The target is a DUF2147 domain-containing protein from Sphingomonadales.

Target sequence: MRPSLAGAAAALALSAQATAADPSVAGTWITADRSAVVRIAECGASLCGTVVQVLATGSDVPRNDARNPNAALRARPLVGVRVLSGFSARGNQWSGGTAYDPKSGNSYRATLALAPGGRLKVTGCVLIVCRSQCWTRS

Starting antibody Fv, with heavy (H:) and light (L:) chains each numbered sequentially: VH: EVQLVESGGGLVQPGGSLRLSCAASGFTFRNYVMNWVRQAPGKGLEWVSWIIQVLDDIYYADSVKGRFTISRDNAKNSLSLQMNSLRDEDTAVYYCARSDIFKERGGMDVWGQGTTVTVSS VL: DIQMTQSPSSVSASVGDRVTITCRASQGISSYLAWYQQKPGKAPKFLIYAASTLHSGVPSRFSGSGSGTDFTLTISSLQPEDFATYYCLQGYSKPLTFGGGTKVEIK

Computed backbone of the complex, before any changes:
């Protein structure tokens, strides 16, 4: 599964018709709080999301993954950090994945789905409790 | 070694207050939902409350709503239960227990040894 | 609130016996069920989650089954260390609720 395949390929017609086979959630997205740009793309048999730009400004904005629970990872730059991993297609959404928030150091189970207006609905769950946020295309 | 250790139990009169603490060690505390569960003498287990800090979700059993306040401090690896307006039926051993935030159906996998609260005139 | 009804409330059994404990939910809870073992004066010990998945280190003589409303914990050959009280817990909806417990006693 590839972003280019998702973005362009060929239809409807069957294969060409397979524009429906493109991973509609691929591409670059601005997070709900507008702090970062995340690129979602294939990573092996699943989808992953990586920080490609930090949008937050200010002298106190960290450039590193400073709140990571693993101390060995705290010095790594935020650009390049994988914040979405392990998503597989399931019906009309991408599920089974994990989201990592570098601002808090927290991780949680997540699903991805397109929402009206070309937005990406990112739903995080802990046990039976879920919260959703929408990202916008970059 | 994964450990949870409760403290703060004791004897208190009806209408009084106590604050229980639970010290966590040996695991990444922020990756766990924290629960309080109690057991009255000779009785079964009763879930009291949980705190899911990642989602700002706190919930209480009806028997304690408005009287008990759960809180946690991830920097100190500690969980607390402030118990106000205590009643005779609050007499129990109080356990803290953790639930893995990644296991939707995972239950409470590690428990402390418990701390005893006795509410008596 | 979801009520969890355990049966029997107690059972007398001998070492080597097959023991079956049931737990019934007042509404469907899918597989959001855990089983705990508790000995007097001790905290509950985690046995099974997701109705049928054994927790790490739990002996294979323990098994869980069921989905929806009816659940079973089975001890295939009772050992001396298995005399205890067993509780089910539903994790499907808030508040979380335990069954009333089943005491397994030596015959």
């Amino acid at each position: 599964m590839r972003p280019s395949l998702a973005g362009a390929a060929a239809a409807l017609a069957l294969s060409a018709q397979a524009t429906a086979a493109d991973p509609s959630v691929a591409g670059t997205w601005i997070t709900a709080d507008r702090s970062a740009v995340v690129r979602i793309a294939e990573c092996g048999a699943s989808l992953c999301g990586t920080v490609v730009q930090v949008l937050a400004t200010g002298s106190d904005v960290p450039r590193n993954d400073a709140r990571n629970p693993n101390a060995a990872l705290r010095a790594r730059p935020l650009v390049g950090v994988r914040v979405l991993s392990g998503f597989s297609a399931r019906g009309n959404q991408w599920s089974g994945g994990t989201a990592y928030d570098p601002k808090s150091g927290n991780s949680y189970r997540a699903t991805l789905a397109l929402a009206p207006g070309g937005r990406l609905k990112v739903t995080g769950c802990v046990l039976i409790v879920c919260r959703s946020q929408c990202w916008t295309r970059s | 070694e994964v450990q949870l250790v409760e403290s703060g139990g004791g004897l208190v009169q009806p209408g009084g207050s106590l604050r229980l603490s639970c010290a966590a060690s040996g695991f990444t505390f922020r990756n766990y939902v924290m629960n309080w569960v109690r057991q009255a003498p000779g009785k079964g287990l009763e879930w009291v409350s949980w705190i899911i800090q990642v989602l700002d979700d706190i919930y209480y059993a009806d028997s304690v709503k408005g009287r008990f306040t759960i809180s946690r401090d991830n920097a100190k690896n500690s969980l607390s239960l402030q118990m106000n307006s205590l009643r005779d039926e609050d007499t129990a051993v109080y356990y803290c227990a953790r639930s893995d935030i990644f296991k939707e159906r995972g239950g409470m996998d590690v428990w402390g040894q418990g701390t005893t609260v006795t509410v008596s005139s | 609130d979801i009520q969890m009804t355990q049966s029997p409330s107690s059972v007398s059994a001998s070492v080597g016996d097959r023991v079956t404990i049931t737990c019934r939910a007042s509404q469907g809870i899918s597989s959001y069920l855990a089983w705990y073992q508790q000995k007097p004066g001790k905290a509950p010990k985690f046995l099974i989650y997701a109705a049928s998945t054994l927790h790490s280190g739990v002996p294979s003589r323990f098994s869980g089954s069921g989905s929806g409303t009816d659940f079973t914990l089975t001890i295939s050959s009772l050992q001396p260390e298995d005399f205890a009280t067993y509780y089910c817990l539903q994790g499907y909806s808030k508040p979380l609720t335990f069954g009333g417990g089943t005491k397994v006693e030596i015959k």

All structures and binding outcomes here are computed, and none has been measured.

## Mutant 1: H:F102I and L:Y32N

H:F102I replaces a CDR-H3 ring lying against target S107 and Y108, and L:Y32N replaces a CDR-L1 ring resting on target I128. Predicted affinity turns out about unchanged, so the starting Fv remains the working design. H:I102 keeps both contacts, L:N32 only grazes target I128, and H:I101 gains contact with target N106. A bulky aliphatic side chain appears able to stand in for the ring at H:102.

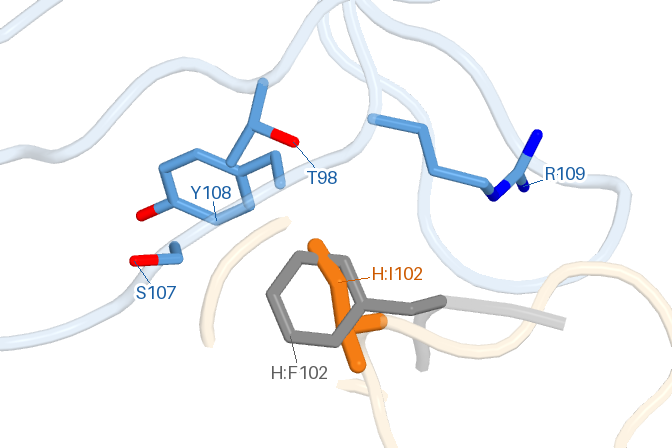
H:F102I beside target T98, S107, Y108 and R109, with the old side chain gray, the new one orange and target residues blue. Here and below, any dashes link polar atoms that lie close in one sampled model; the text follows the consensus of the predictions, so the two can differ.

## Mutant 2: H:V33L and H:F102G

H:V33L enlarges a CDR-H1 residue touching target L127, while H:F102G removes the side chain covering target S107 and Y108. The mutant shows a large predicted affinity loss and is discarded. It cannot be placed reliably on the target. Leucine may crowd target L127, or glycine may cost packing and loosen CDR-H3.

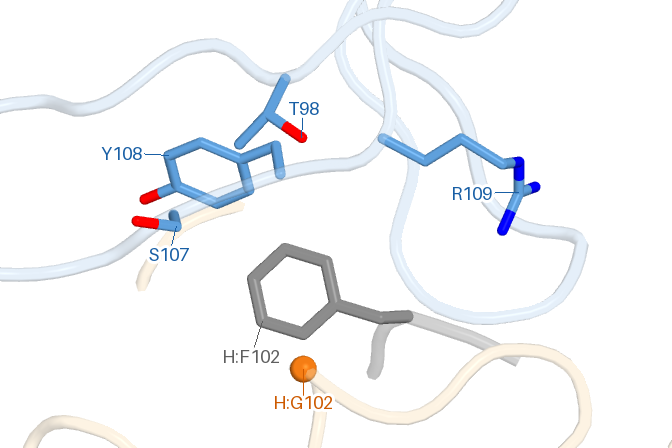
H:F102G with target T98, S107, Y108 and R109.

## Mutant 3: H:I101A and L:G91S

H:I101A trims a CDR-H3 side chain lying on target V126, and L:G91S alters a CDR-L3 residue that just reaches target I128. According to the prediction, the pair makes the binder better at holding the target, and both changes enter the working design. H:A101 forms a backbone-to-backbone hydrogen bond with target L127, while L:S91 remains peripheral. The smaller alanine may let the main chains approach, although neither change is tested alone.

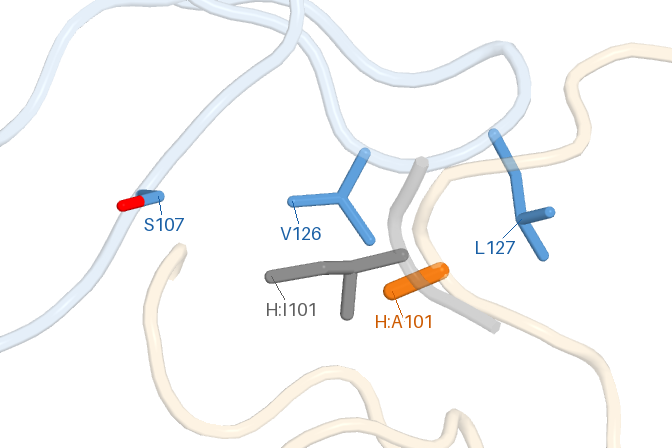
H:I101A with target S107, V126 and L127.

## Mutant 4: H:I52V and H:D100K

H:I52V shortens a CDR-H2 residue seated against target V126 and V129, and H:D100K reverses a CDR-H3 charge in marginal contact with target L127. Computed affinity turns out far lower, and neither change is kept. No dependable binding geometry emerges. Valine may underfill the hydrophobic contact, or lysine may disturb the shape of CDR-H3.

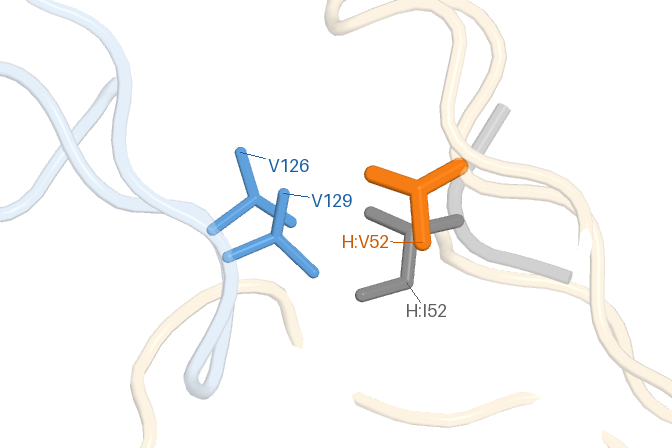
H:I52V with target V126 and V129.

## Mutant 5: H:W50E

H:W50E replaces the CDR-H2 tryptophan spanning target L127, I128 and V129. This change alone brings a large predicted affinity loss and is dropped. The mutant's placement is uncertain, so its contacts are unknown. Glutamate probably cannot replace the broad indole surface, and burying its charge against three aliphatic residues would be costly.

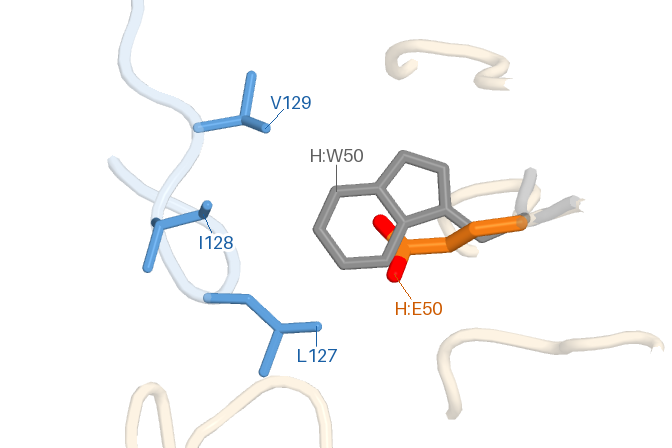
H:W50E overlaid on the working design's pose, with target L127, I128 and V129.

## Mutant 6: H:D57T and H:E104R

H:D57T removes a CDR-H2 acid that touches target V129 and forms a salt bridge with target R131. H:E104R reverses a CDR-H3 charge that pairs with target R109 and lies against target L127. The binder is predicted to be far worse at holding the target, and the working design stands.

H:T57 hydrogen-bonds to target R131, but H:R104 merely brushes target L127. H:A101 loses its backbone hydrogen bond, while H:V54 gains contact with target V126. Losing both salt bridges, perhaps with repulsion from target R109, is the likely cause.

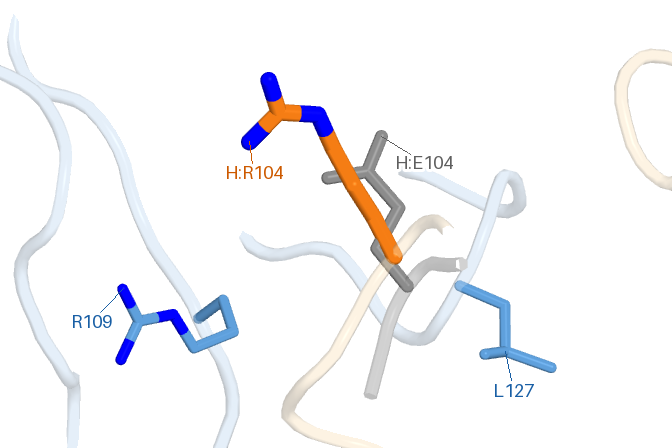
H:E104R with target R109 and L127.

## Mutant 7: L:S93W and L:K94F

L:S93W and L:K94F put aromatic rings at two CDR-L3 positions that skim target I128, the second also reaching target V129. Modelled affinity turns out much lower, and the pair is set aside. The complex is too uncertain to assign contacts. Although the nearby target surface is hydrophobic, this edge may lack room for the rings.

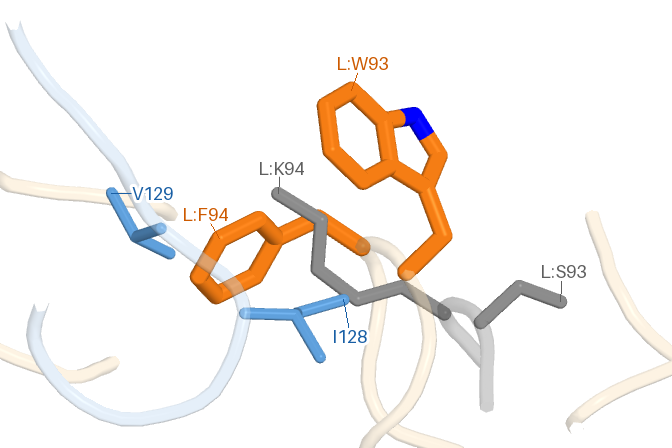
L:S93W and L:K94F with target I128 and V129.

## Mutant 8: H:V54K and H:E104K

H:V54K replaces a CDR-H2 valine touching target N106 and Y108, and H:E104K replaces the acid paired with target R109. The result is a large predicted affinity loss, so neither is retained. H:K54 keeps the valine's contacts, reaches target V126 and makes a backbone hydrogen bond to target Y108, whereas H:K104 has no persistent contact. The broken salt bridge plausibly outweighs the added contacts, though either lysine could contribute.

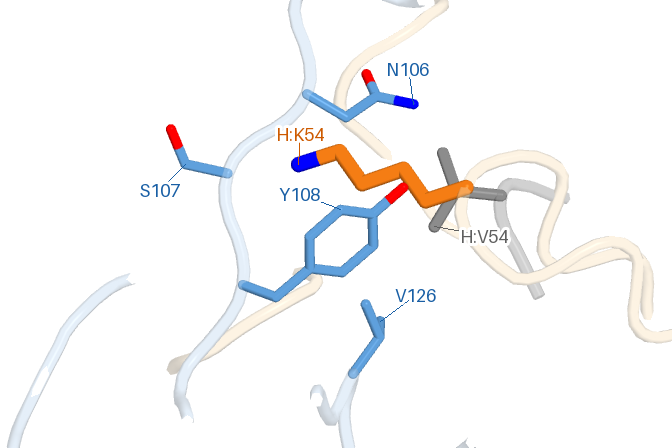
H:V54K with target N106, S107, Y108 and V126.

## Mutant 9: H:I52V and H:S99L

H:I52V shortens the side chain on target V126 and V129, now alongside H:S99L, which enlarges a CDR-H3 residue lightly touching target L127. The prediction has this binder holding the target far less well, and it is discarded. No reliable pose is obtained. Lost packing at H:52 would fit mutant 4 too, but crowding by leucine is also possible.

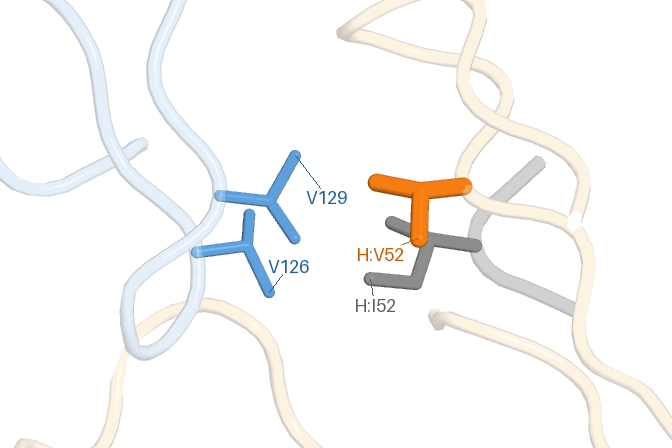
H:I52V beside target V126 and V129.

## Mutant 10: H:I52T

H:I52T puts a smaller, polar residue in place of the isoleucine on target V126 and V129. Predicted affinity turns out far lower, and isoleucine stays. H:T52 makes no lasting target contact, and new contacts from H:V54 to target V126 and H:L55 to target C125 do not compensate. This isolated change suggests that H:52 needs enough nonpolar bulk to reach both valines.

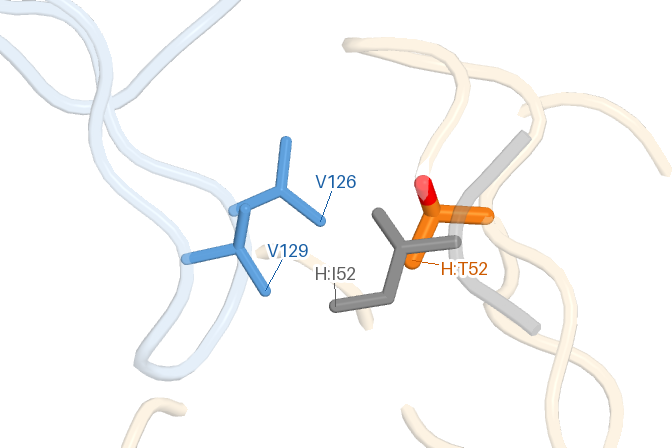
H:I52T with target V126 and V129.

## Mutant 11: H:V54D and L:Y92S

H:V54D puts an acid where valine meets target N106 and Y108, and L:Y92S removes a CDR-L3 ring that grazes target I128. The mutant gives a predicted affinity loss and is not kept. H:D54 retains the packing and hydrogen-bonds to target S104, N106 and Y108, while L:S92 stays marginal. These contacts do not explain the loss. Stripping water from aspartate may cost more than its bonds return, or the tyrosine may support its loop.

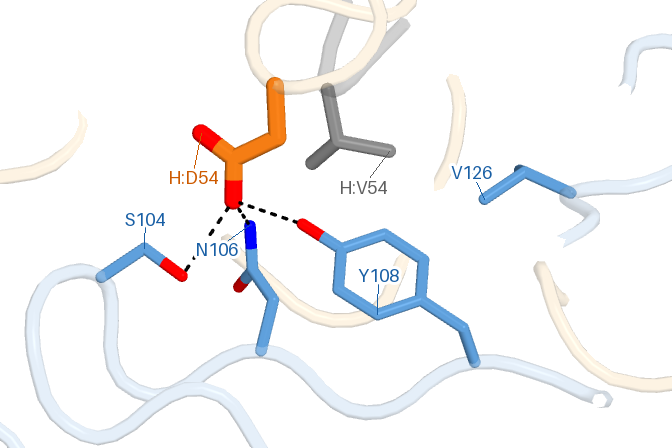
H:V54D with target S104, N106, Y108 and V126.

## Mutant 12: H:V33L and H:I52S

H:V33L adds bulk against target L127, and H:I52S takes it away from target V126 and V129. According to the prediction, the binder becomes much worse at holding the target, so both changes are dropped. Its position on the target is unresolved. By analogy with threonine, serine at H:52 could be enough to cause the loss, leaving the role of leucine open.

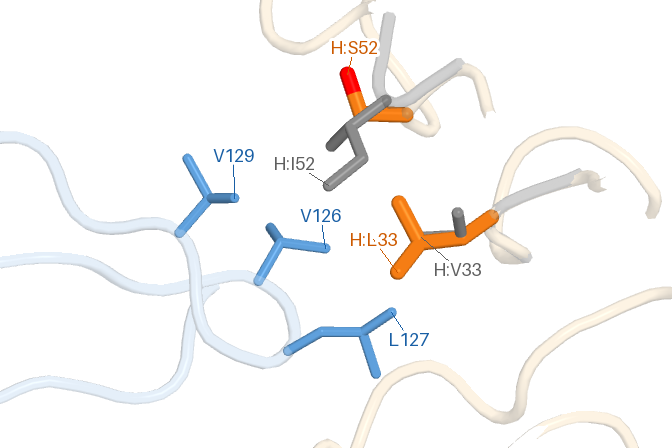
H:I52S and H:V33L overlaid on the working design's pose, with target V126, L127 and V129.

## Mutant 13: H:D57I and H:E104Q

H:D57I and H:E104Q neutralize the acids paired with target R131 and R109, respectively. Computed affinity turns out far lower, and the working design keeps both acids. No trustworthy arrangement of the complex results. Since no positive charge is introduced, the loss suggests that at least one salt bridge matters in its own right.

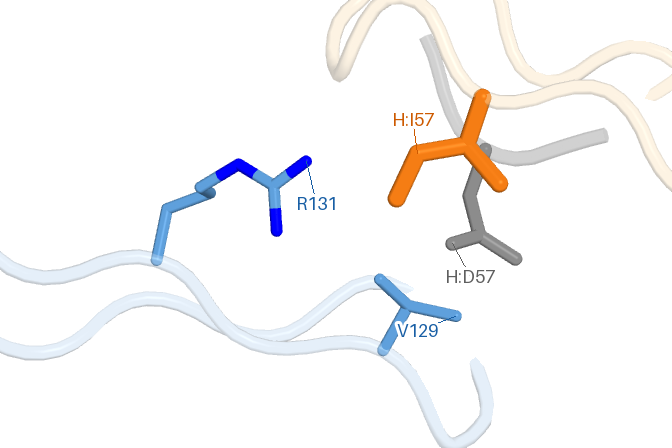
H:D57I with target V129 and R131.

## Mutant 14: H:R30K and L:K94F

H:R30K alters a CDR-H1 residue loosely touching target P69, S104, G105 and N106, and L:K94F places a ring where lysine skims target I128 and V129. A large predicted affinity loss follows, and neither change is adopted. The mutant lacks a well-defined pose, and the faint original contacts explain little. L:K94F is shared with mutant 7, which makes it a suspect without isolating it.

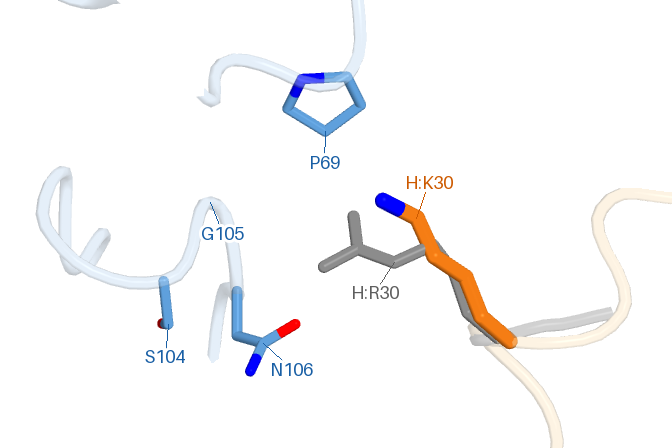
H:R30K overlaid on the working design's pose, with target P69, S104, G105 and N106.

## Mutant 15: H:V33A and L:S93R

H:V33A shrinks the valine on target L127, and L:S93R puts a long cationic side chain where serine brushes target I128. The pair is predicted to leave the binder far worse at holding the target and is rejected. New contacts cannot be assigned with confidence. Alanine may leave a gap, or arginine may suit the hydrophobic edge poorly.

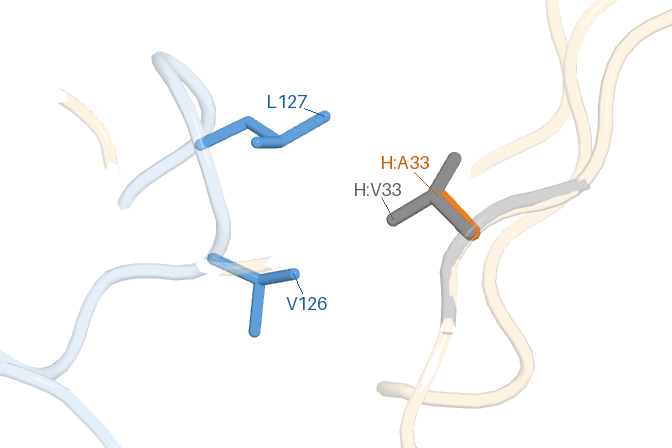
H:V33A overlaid on the working design's pose, with target V126 and L127.

## Mutant 16: H:V54A

H:V54A trims the valine lying against target N106 and Y108. Predicted affinity turns out higher, and the change joins the working design. H:A54 keeps both contacts and adds a backbone hydrogen bond to target Y108, while H:L55 loses its backbone bond to target R131. A small, neutral side chain may let the loop settle closer without the cost of accommodating a charge, as lysine or aspartate would require.

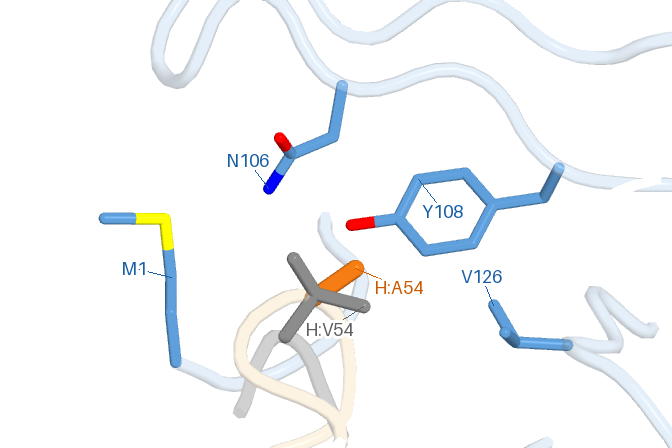
H:V54A with target M1, N106, Y108 and V126.

## Final design

The best design is mutant 16, which carries H:V54A, H:I101A and L:G91S. Its predicted binding is far better than that of the starting Fv, and its interface is modelled with moderate confidence.

Final sequence: VH: EVQLVESGGGLVQPGGSLRLSCAASGFTFRNYVMNWVRQAPGKGLEWVSWIIQALDDIYYADSVKGRFTISRDNAKNSLSLQMNSLRDEDTAVYYCARSDAFKERGGMDVWGQGTTVTVSS VL: DIQMTQSPSSVSASVGDRVTITCRASQGISSYLAWYQQKPGKAPKFLIYAASTLHSGVPSRFSGSGSGTDFTLTISSLQPEDFATYYCLQSYSKPLTFGGGTKVEIK

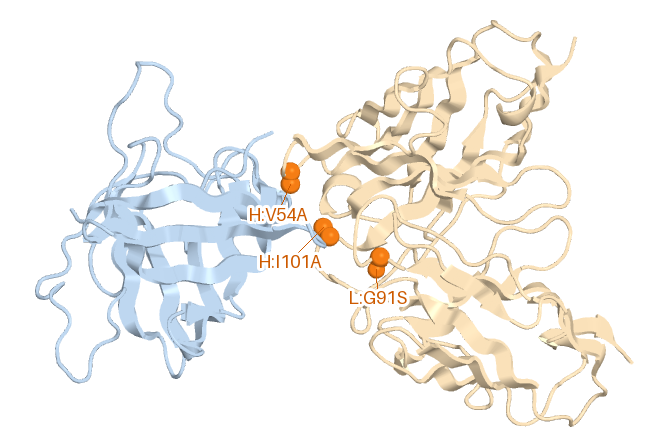
The final complex, with the target pale blue, the binder pale orange and side chains that differ from the start as orange spheres.

## What the target wants from a binder

The predictions favor hydrophobic cover over target V126 to V129, provided by H:V33, H:W50, H:I52 and H:L55, with L:Y32 at the edge. The evidence is clearest for a broad aromatic at H:50 and a bulky aliphatic at H:52. They also favor acids at H:57 and H:104, facing target R131 and R109, and a large nonpolar residue at H:102 against target S107 and Y108. In the final model, H:R30 and H:Q53 add hydrogen bonds to target N106.

Alanine is favored at H:54 and, in combination with L:G91S, at H:101, apparently because it lets the backbone approach the target. The predictions disfavor smaller polar replacements at H:50 and H:52. On the less direct evidence of paired changes, they also argue against neutralizing or reversing the two acids, resizing H:V33, placing a charge at H:54, and introducing large side chains at L:93 or an aromatic ring at L:94.